The target, a ribosomal-protein-alanine N-acetyltransferase from Legionellales: MNHDIPIVIRPMQSRDVPVVTQIAKMVMPYSWSESIFQDCLQGDYQAWVMQQGSLDIANAVLGFIVSLVQVGEGQILKVAIRQRVQGQGYGRQLVEHALTKMQQDINRIFLEVRISNSQALAFYQSLGFKAVGQRRDYYRTDDGREDAVIMEKVIEHQTN

The starting binder, a 119-residue nanobody: QVKLEESGGGLVQAGRSLRLSCAASEHNLRFYTMGWFRQAPGKERESVAVISITGDRTSYADSVKGRFTISRDNAKKTLYLQMNSLKPEDTAVYYCAARDIDEVGFDSWGQGTQVTVSS

A model of the two together, with the target as the first chain:
């Protein structure tokens, strides 16, 4: 990673969808299609890419996040970082960016995590999410299914 | 996906009320955003009302605001639409829909119930 090239988070665009789909396919099981990512570029969705440098080229894209705000409730739907740059705090930067961009006019944010993903569970707890539910056999695995943990962050707005 | 079944539609005179119900079979609705949509003949399907996962936030189309009320009872696995002061332009097939917390878009739909408002 070249330390002199800045990291930029910007709105995802239609031209990013092929590389975003490729990143998702490489780092998560049962990833979304290009069609689903295209649908998330409009409506109540907010989709962001993280890239190295200001040039809009595919190899510069390091990761992405997709969020939704509907009826005053936020959701984090997908987040991924290229494996080669994981462990450097970029996932945290993406999630914090999305949380900041959502937190006007919402009272809570939901997400789901595989029960086996203890790193993600601990990470979201560090951001103020709490487990509020569990769905039995929700996620597919190679040889079966596993539970999902539903997490909630309550948003408190200062009212002076 | 959730199996959804609407009921309570029918023929009703303008100015009167009707209550639609939507039952979910086999699933707890606790973590779903729920909504009512409608489609009049020759028109595109439109959102009528949406209710948040916790039920404490709602939104309505301008054309029904103040007349229609969406509510949910998660223990009974049921969504409701109270329709007051009905007008002929409310005539449509009404659809119950659900969006799971991890899904893109409303991914579960009922088969619809006809509401016909006569003048």
């Amino acid at each position: 990673m070249n330390h002199d090239i800045p990291i930029v988070i910007r709105p995802m665009q239609s031209r990013d969808v092929p590389v975003v789909t490729q990143i998702a396919k490489m780092v998560m099981p049962y990833s979304w299609s290009e069609s689903i990512f295209q649908d998330c570029l409009q409506g109540d969705y907010q989709a962001w890419v993280m890239q190295q440098g200001s040039l809009d080229i595919a190899n510069a894209v390091l990761g992405f996040i997709v969020s939704l705000v509907q009826v005053g409730e936020g959701q984090i739907l997908k987040v991924a970082i290229r494996q080669r740059v994981q462990g450097q705090g970029y996932g945290r930067q993406l999630v914090e960016h999305a949380l900041t961009k959502m937190q006007q006019d919402i009272n809570r944010i939901f997400l789901e995590v595989r029960i086996s993903n203890s790193q993600a569970l601990a990470f979201y707890q560090s951001l103020g999410f709490k487990a509020v539910g569990q769905r039995r056999d929700y996620y597919r695995t190679d040889d079966g299914r596993e539970d999902a943990v539903i997490m909630e962050k309550v948003i408190e707005h200062q009212t002076n | 996906q959730v199996k959804l079944e609407e009921s309570g539609g029918g023929l009703v005179q303008a100015g009167r009320s009707l209550r639609l119900s939507c039952a979910a079979s086999e699933h707890n609705l606790r973590f779903y955003t729920m909504g009512w949509f409608r489609q009049a003949p020759g028109k595109e399907r439109e959102s009528v009302a949406v209710i948040s996962i916790t039920g404490d936030r709602t939104s309505y189309a301008d054309s029904v605001k103040g007349r229609f009320t969406i509510s949910r009872d998660n223990a009974k696995k049921t969504l409701y639409l109270q329709m007051n002061s009905l007008k002929p332009e409310d005539t449509a097939v009404y659809y119950c829909a659900a969006r799971d917390i991890d899904e893109v878009g409303f991914d579960s739909w009922g088969q619809g119930t006809q509401v016909t408002v006569s003048s």

The site spanned target strands bearing Y45, Q70, E73, Q75, R108, F110, E112, V132, R135 and I150, a helix bearing I36 and C40, and loops bearing W32, V71, Y138 and Y139. The nanobody's CDR1 lay against V132 and R135, its CDR2 against V71, E73 and R108, and its CDR3 ran from F110 and E112 across to the helix. Numbering is sequential along each chain. All structures and binding effects here came from computation, not measurement.

The first variant, N28D with T54S, probably left the binder holding the target about as tightly. Position 28 in CDR1 made no stable contact as either residue. In CDR2, serine reproduced threonine's hydrogen bonds to target E73 and its packing on R108, suggesting that the methyl group was dispensable. The starting sequence remained the working design.

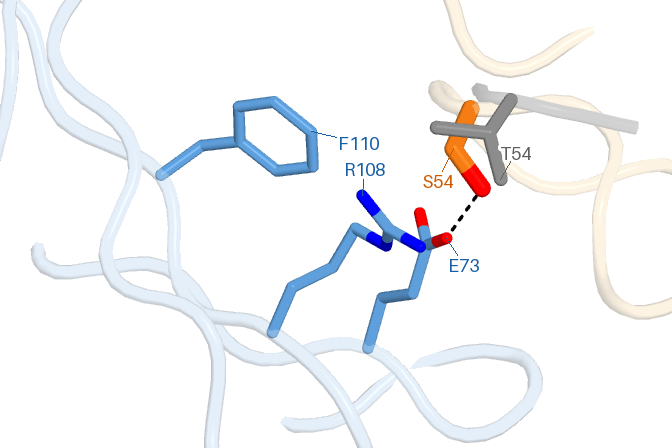
T54S beside target E73, R108 and F110, with the old side chain gray, the new one orange and target residues blue. In every panel, a dashed line is a polar contact in that particular model; the text follows the consensus of the predictions, so the two can differ.

In the I101L, D102G, V104G variant, the binder's predicted hold was weaker. Within CDR3, leucine kept isoleucine's packing on target Q75, F110 and E112 and reached I150. The glycines made backbone hydrogen bonds but gave up side-chain packing, notably that of V104 on target W32, I36, C40 and Y45. Lost packing and a floppier loop may have been the cost, and the edits were dropped.

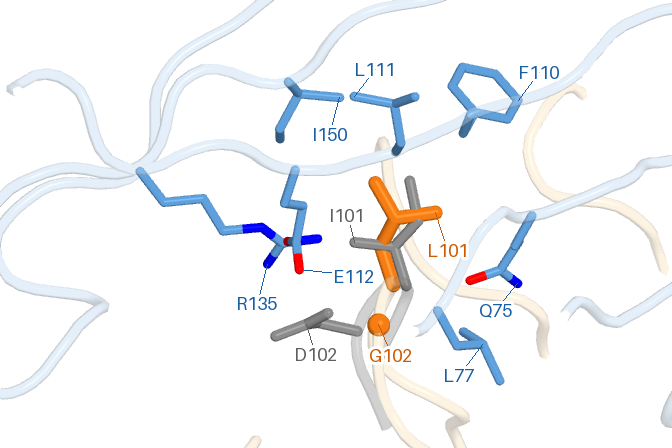
I101L and D102G near target Q75, F110, E112 and I150.

With T58M and D100S, the modelled hold tightened. Position 58 in CDR2 only grazed target V71 before and after. In CDR3, D100 had formed a salt bridge with target R135 and a hydrogen bond to Y138, but sat close to the like charge of E112. Serine gave up those bonds, so relief of repulsion may have outweighed them, although neither edit was tested alone. Both entered the working design.

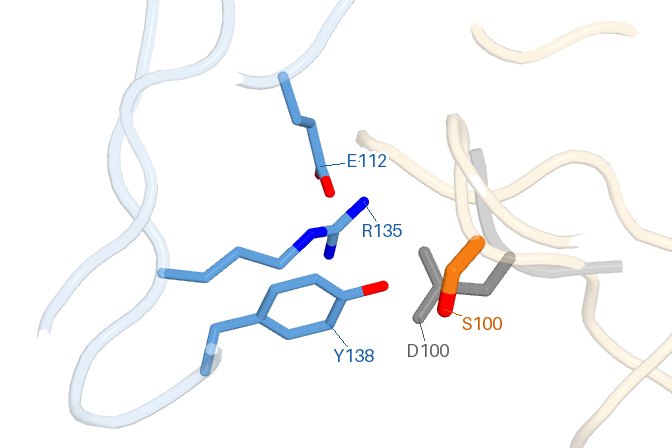
D100S among target E112, R135 and Y138.

T33Q with E103M probably left the binder gripping far less tightly. The longer glutamine in CDR1 packed against target Q70, and binder R99 lost its hydrogen bond to that residue, perhaps through crowding. Methionine at 103 in CDR3 only brushed target L77 and Y138, as glutamate had, but removed a charge. Neither edit was kept.

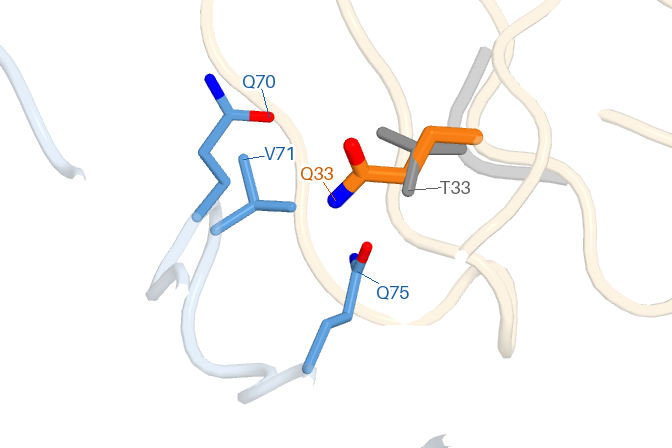
T33Q beside target Q70, V71 and Q75.

In the D102N, F106M variant, the computed hold was weaker. Asparagine removed a negative charge near target E112 and hydrogen-bonded to its backbone, keeping the bond to Y139 but losing contact with Y138. Further along CDR3, methionine lost the light touch of F106 on target Q70. The contacts did not reveal which edit was responsible, and both were set aside.

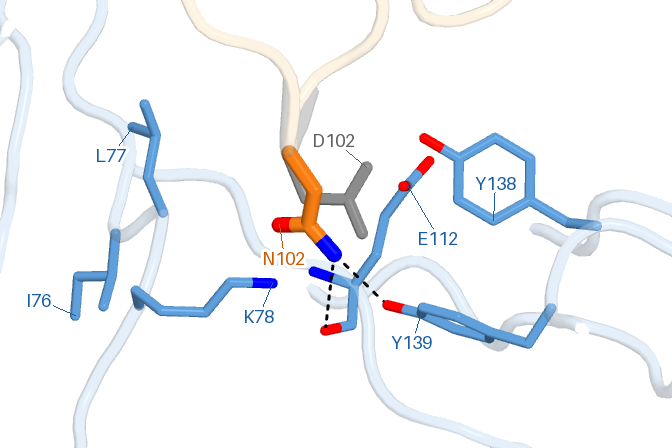
D102N near target E112, Y138 and Y139.

With D102S alone, the predicted hold tightened. Aspartate had hydrogen-bonded to target Y138 and Y139 while sitting close to the acidic E112. Serine instead hydrogen-bonded to E112, and binder E103 picked up Y138. A small hydroxyl apparently turned a repelling neighbor into a partner, and D102S joined the working design.

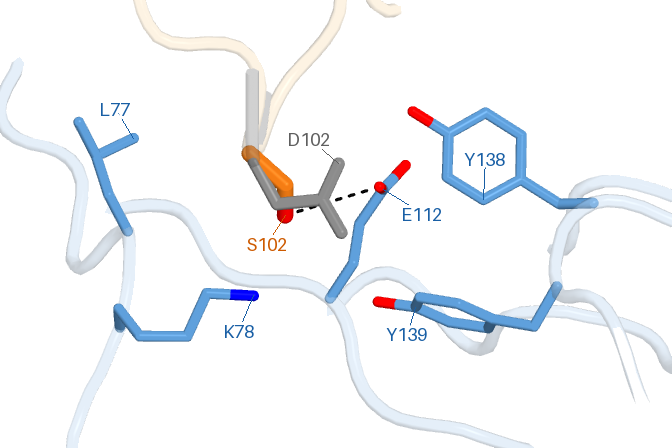
D102S near target E112, Y138 and Y139.

I101F probably left the binder attached less tightly. The ring kept isoleucine's packing on target F110, L111 and E112 and added Q75. However, binder E103 lost its bond to target Y138, and V104 lost its packing on C40 and its backbone bond to Y45. Fitting the larger side chain seemed to disturb the rest of CDR3, and the variant was dropped.

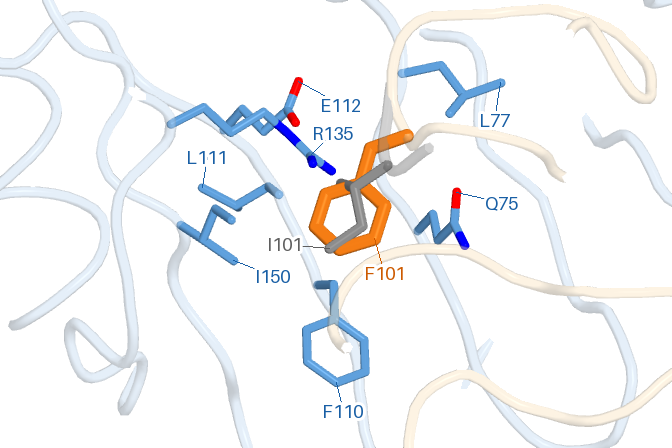
I101F against target Q75, F110, L111 and E112.

In the I53G, I101F, D107R variant, the modelled hold was stronger. Glycine in CDR2 gave up the packing of I53 on target F110 and its backbone bond to E73, and neighboring T54 lost its contacts too, while binder D56 gained a salt bridge with target R108. F101 now packed on target Q75, F110, E112 and I150, with a backbone hydrogen bond to E112. R107, at the end of CDR3, only skimmed target I36, where aspartate had made no stable contact.

Since I101F alone had fared worse, its companions mattered. Positions 53 and 101 had both leaned on F110, so shrinking one plausibly made room for the other, though the charge reversal at 107 could also have contributed. All three were carried forward.

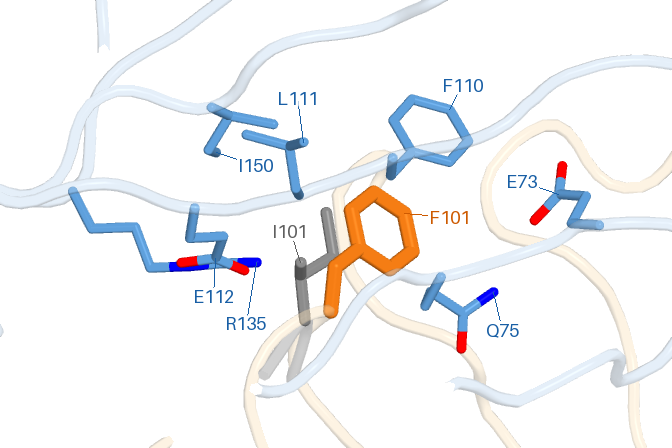
I101F near target E73, Q75, F110, E112 and I150.

With I51V, the computed hold was essentially unchanged. This CDR2 position made only glancing contact with target V71 as either residue, and trimming a methyl group altered no other contact. The working design kept isoleucine.

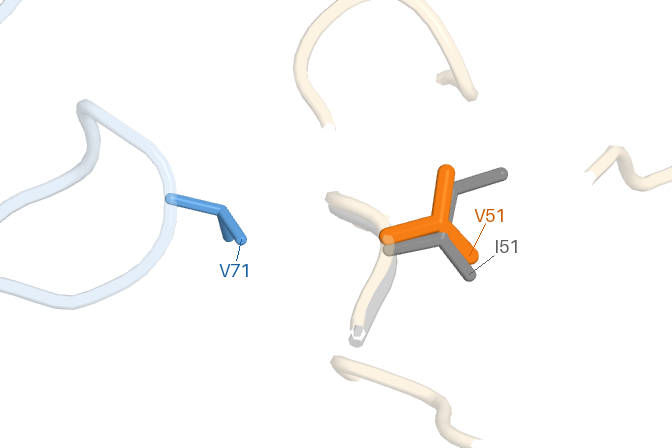
I51V beside target V71.

S100G probably left the binder less firmly bound. Serine had by now formed a hydrogen bond to target Y138, whereas glycine merely brushed R135. Next door, F101 lost its packing and backbone bond with target E112. The serine likely helped hold this stretch of CDR3 in place, and it stayed.

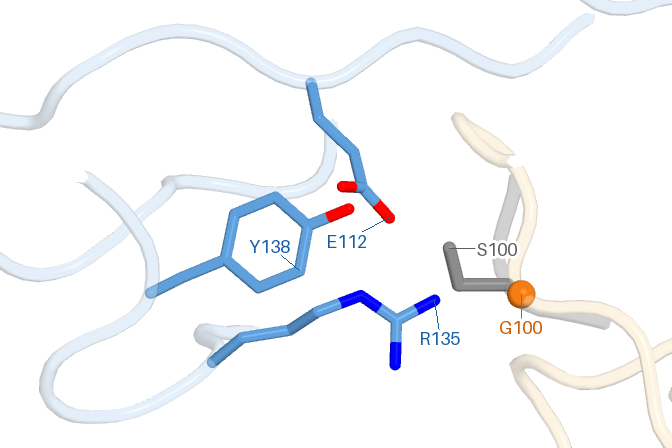
S100G among target E112, R135 and Y138.

In the M58L, S102R variant, the predicted hold was far weaker. No reliable bound arrangement emerged, so the new contacts could not be read. M58 had been peripheral, while S102 had nestled against target E112 and bonded to Y138. Arginine might have complemented the charge of E112 but was plausibly too bulky for that space. Both edits were discarded.

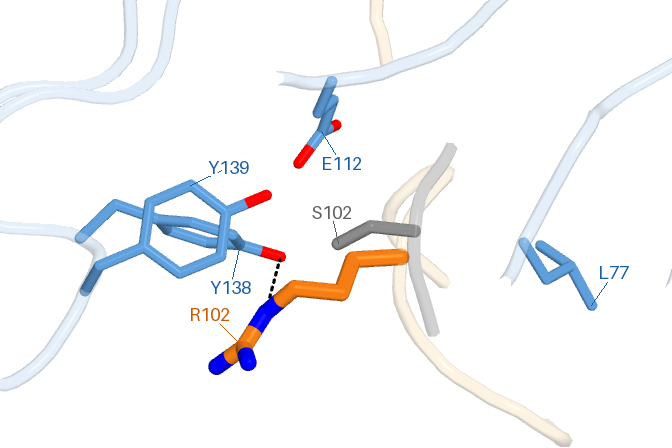
S102R near target L77, E112, Y138 and Y139.

With S59L, R99T and F101V, the modelled hold loosened sharply, and again the binder could not be placed with confidence. S59 in CDR2 had hardly met target V71, but R99 had hydrogen-bonded to Q70 and Q75, and F101 had covered the patch around F110. Shortening both CDR3 side chains likely removed central anchors, and none of the edits was retained.

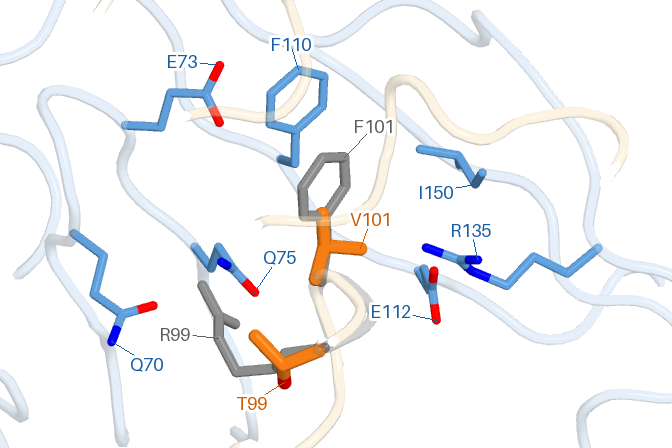
F101V and R99T near target Q70, Q75, F110 and E112.

V50I, G53T and F106D together probably left the binder holding far less tightly. I50 in CDR2 kept valine's packing on target V71 but lost Q70, and D106 lost phenylalanine's slight contact with Q70. T53 gained hydrogen bonds to target E73, yet binder R99 swapped Q70 and Q75 for Y45, and F101 lost its backbone bond to E112. The new bonds apparently could not make up for a disturbed CDR3, and the working design stood.

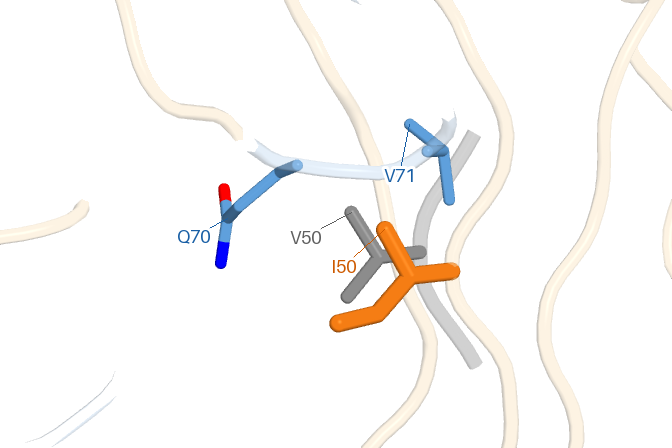
V50I beside target Q70 and V71.

In the I51V, V104T variant, the computed hold was weaker. I51V had been neutral alone and again only grazed target V71, which pointed to V104T. Threonine kept valine's packing on target W32, C40 and Y45 but lost I36, and a backbone bond to Y45 shifted from binder G105 to T104. A hydroxyl seemed a poor substitute for a methyl in this largely nonpolar patch, and the pair was dropped.

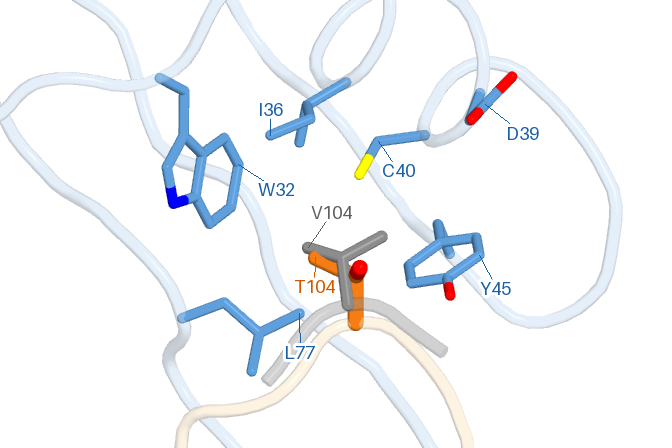
V104T against target W32, I36, C40 and Y45.

With E103H, the predicted hold loosened. Glutamate had only lightly touched target L77 and Y138, whereas histidine packed on Y138 and hydrogen-bonded to it. Binder S102 traded its backbone bond to target E112 for a side-chain one. These contacts did not clearly explain the decline, though E103H shared a loss of negative charge with the earlier E103M. Glutamate stayed.

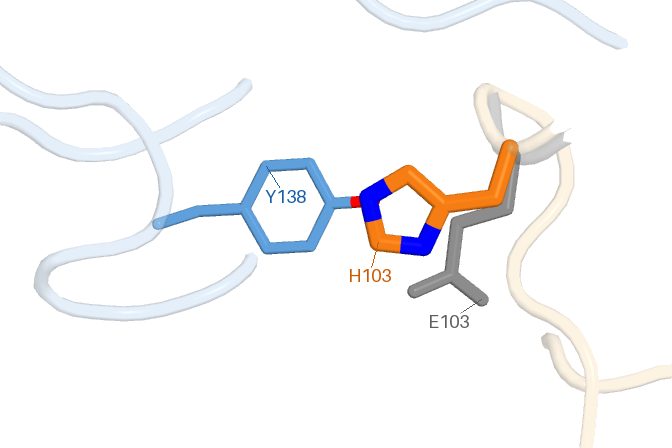
E103H beside target Y138.

The best design overall carried I53G, T58M, D100S, I101F, D102S and D107R. It was predicted to bind far better than the start, with a confidently modelled interface.

Its sequence: QVKLEESGGGLVQAGRSLRLSCAASEHNLRFYTMGWFRQAPGKERESVAVISGTGDRMSYADSVKGRFTISRDNAKKTLYLQMNSLKPEDTAVYYCAARSFSEVGFRSWGQGTQVTVSS

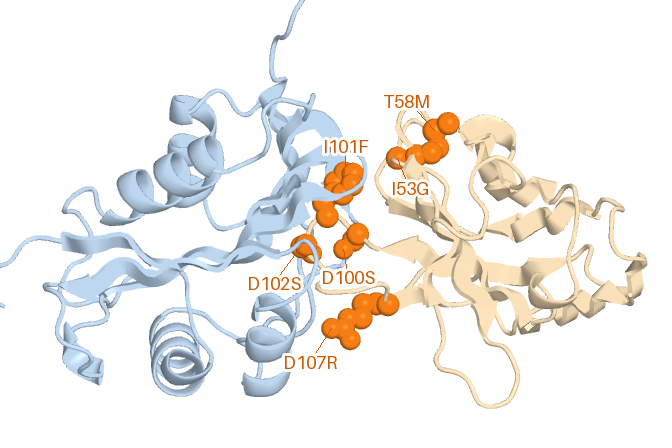
The whole final complex, with the target pale blue, the binder pale orange and side chains that differ from the start as orange spheres.

The predictions favored an interface carried mainly by CDR3. They preferred small, neutral hydroxyl side chains at binder positions 100 and 102, beside target E112 and Y138, and nonpolar valine at 104, against W32, I36, C40 and Y45. Phenylalanine at 101 suited the patch around F110 and I150, but paid off only alongside G53 and R107. The favored designs also kept R99 bonded to target Q70 and Q75, and glutamate at 103 despite its sparse contacts. Outside CDR3, binder F31 packed on target V132, G133 and I150, V50 on Q70 and V71, and D56 paired with R108, although F31 and D56 were never varied.

The predictions argued against acids close to target E112, glycine at binder position 100 and a polar residue at 104. Less certainly, because the edits came in groups, they disfavored arginine at 102, shorter side chains at 99 and 101, and added bulk near target Q70. Conservative edits at binder positions 28, 51 and 54 made little predicted difference, and extra contacts were no guarantee of a tighter modelled hold.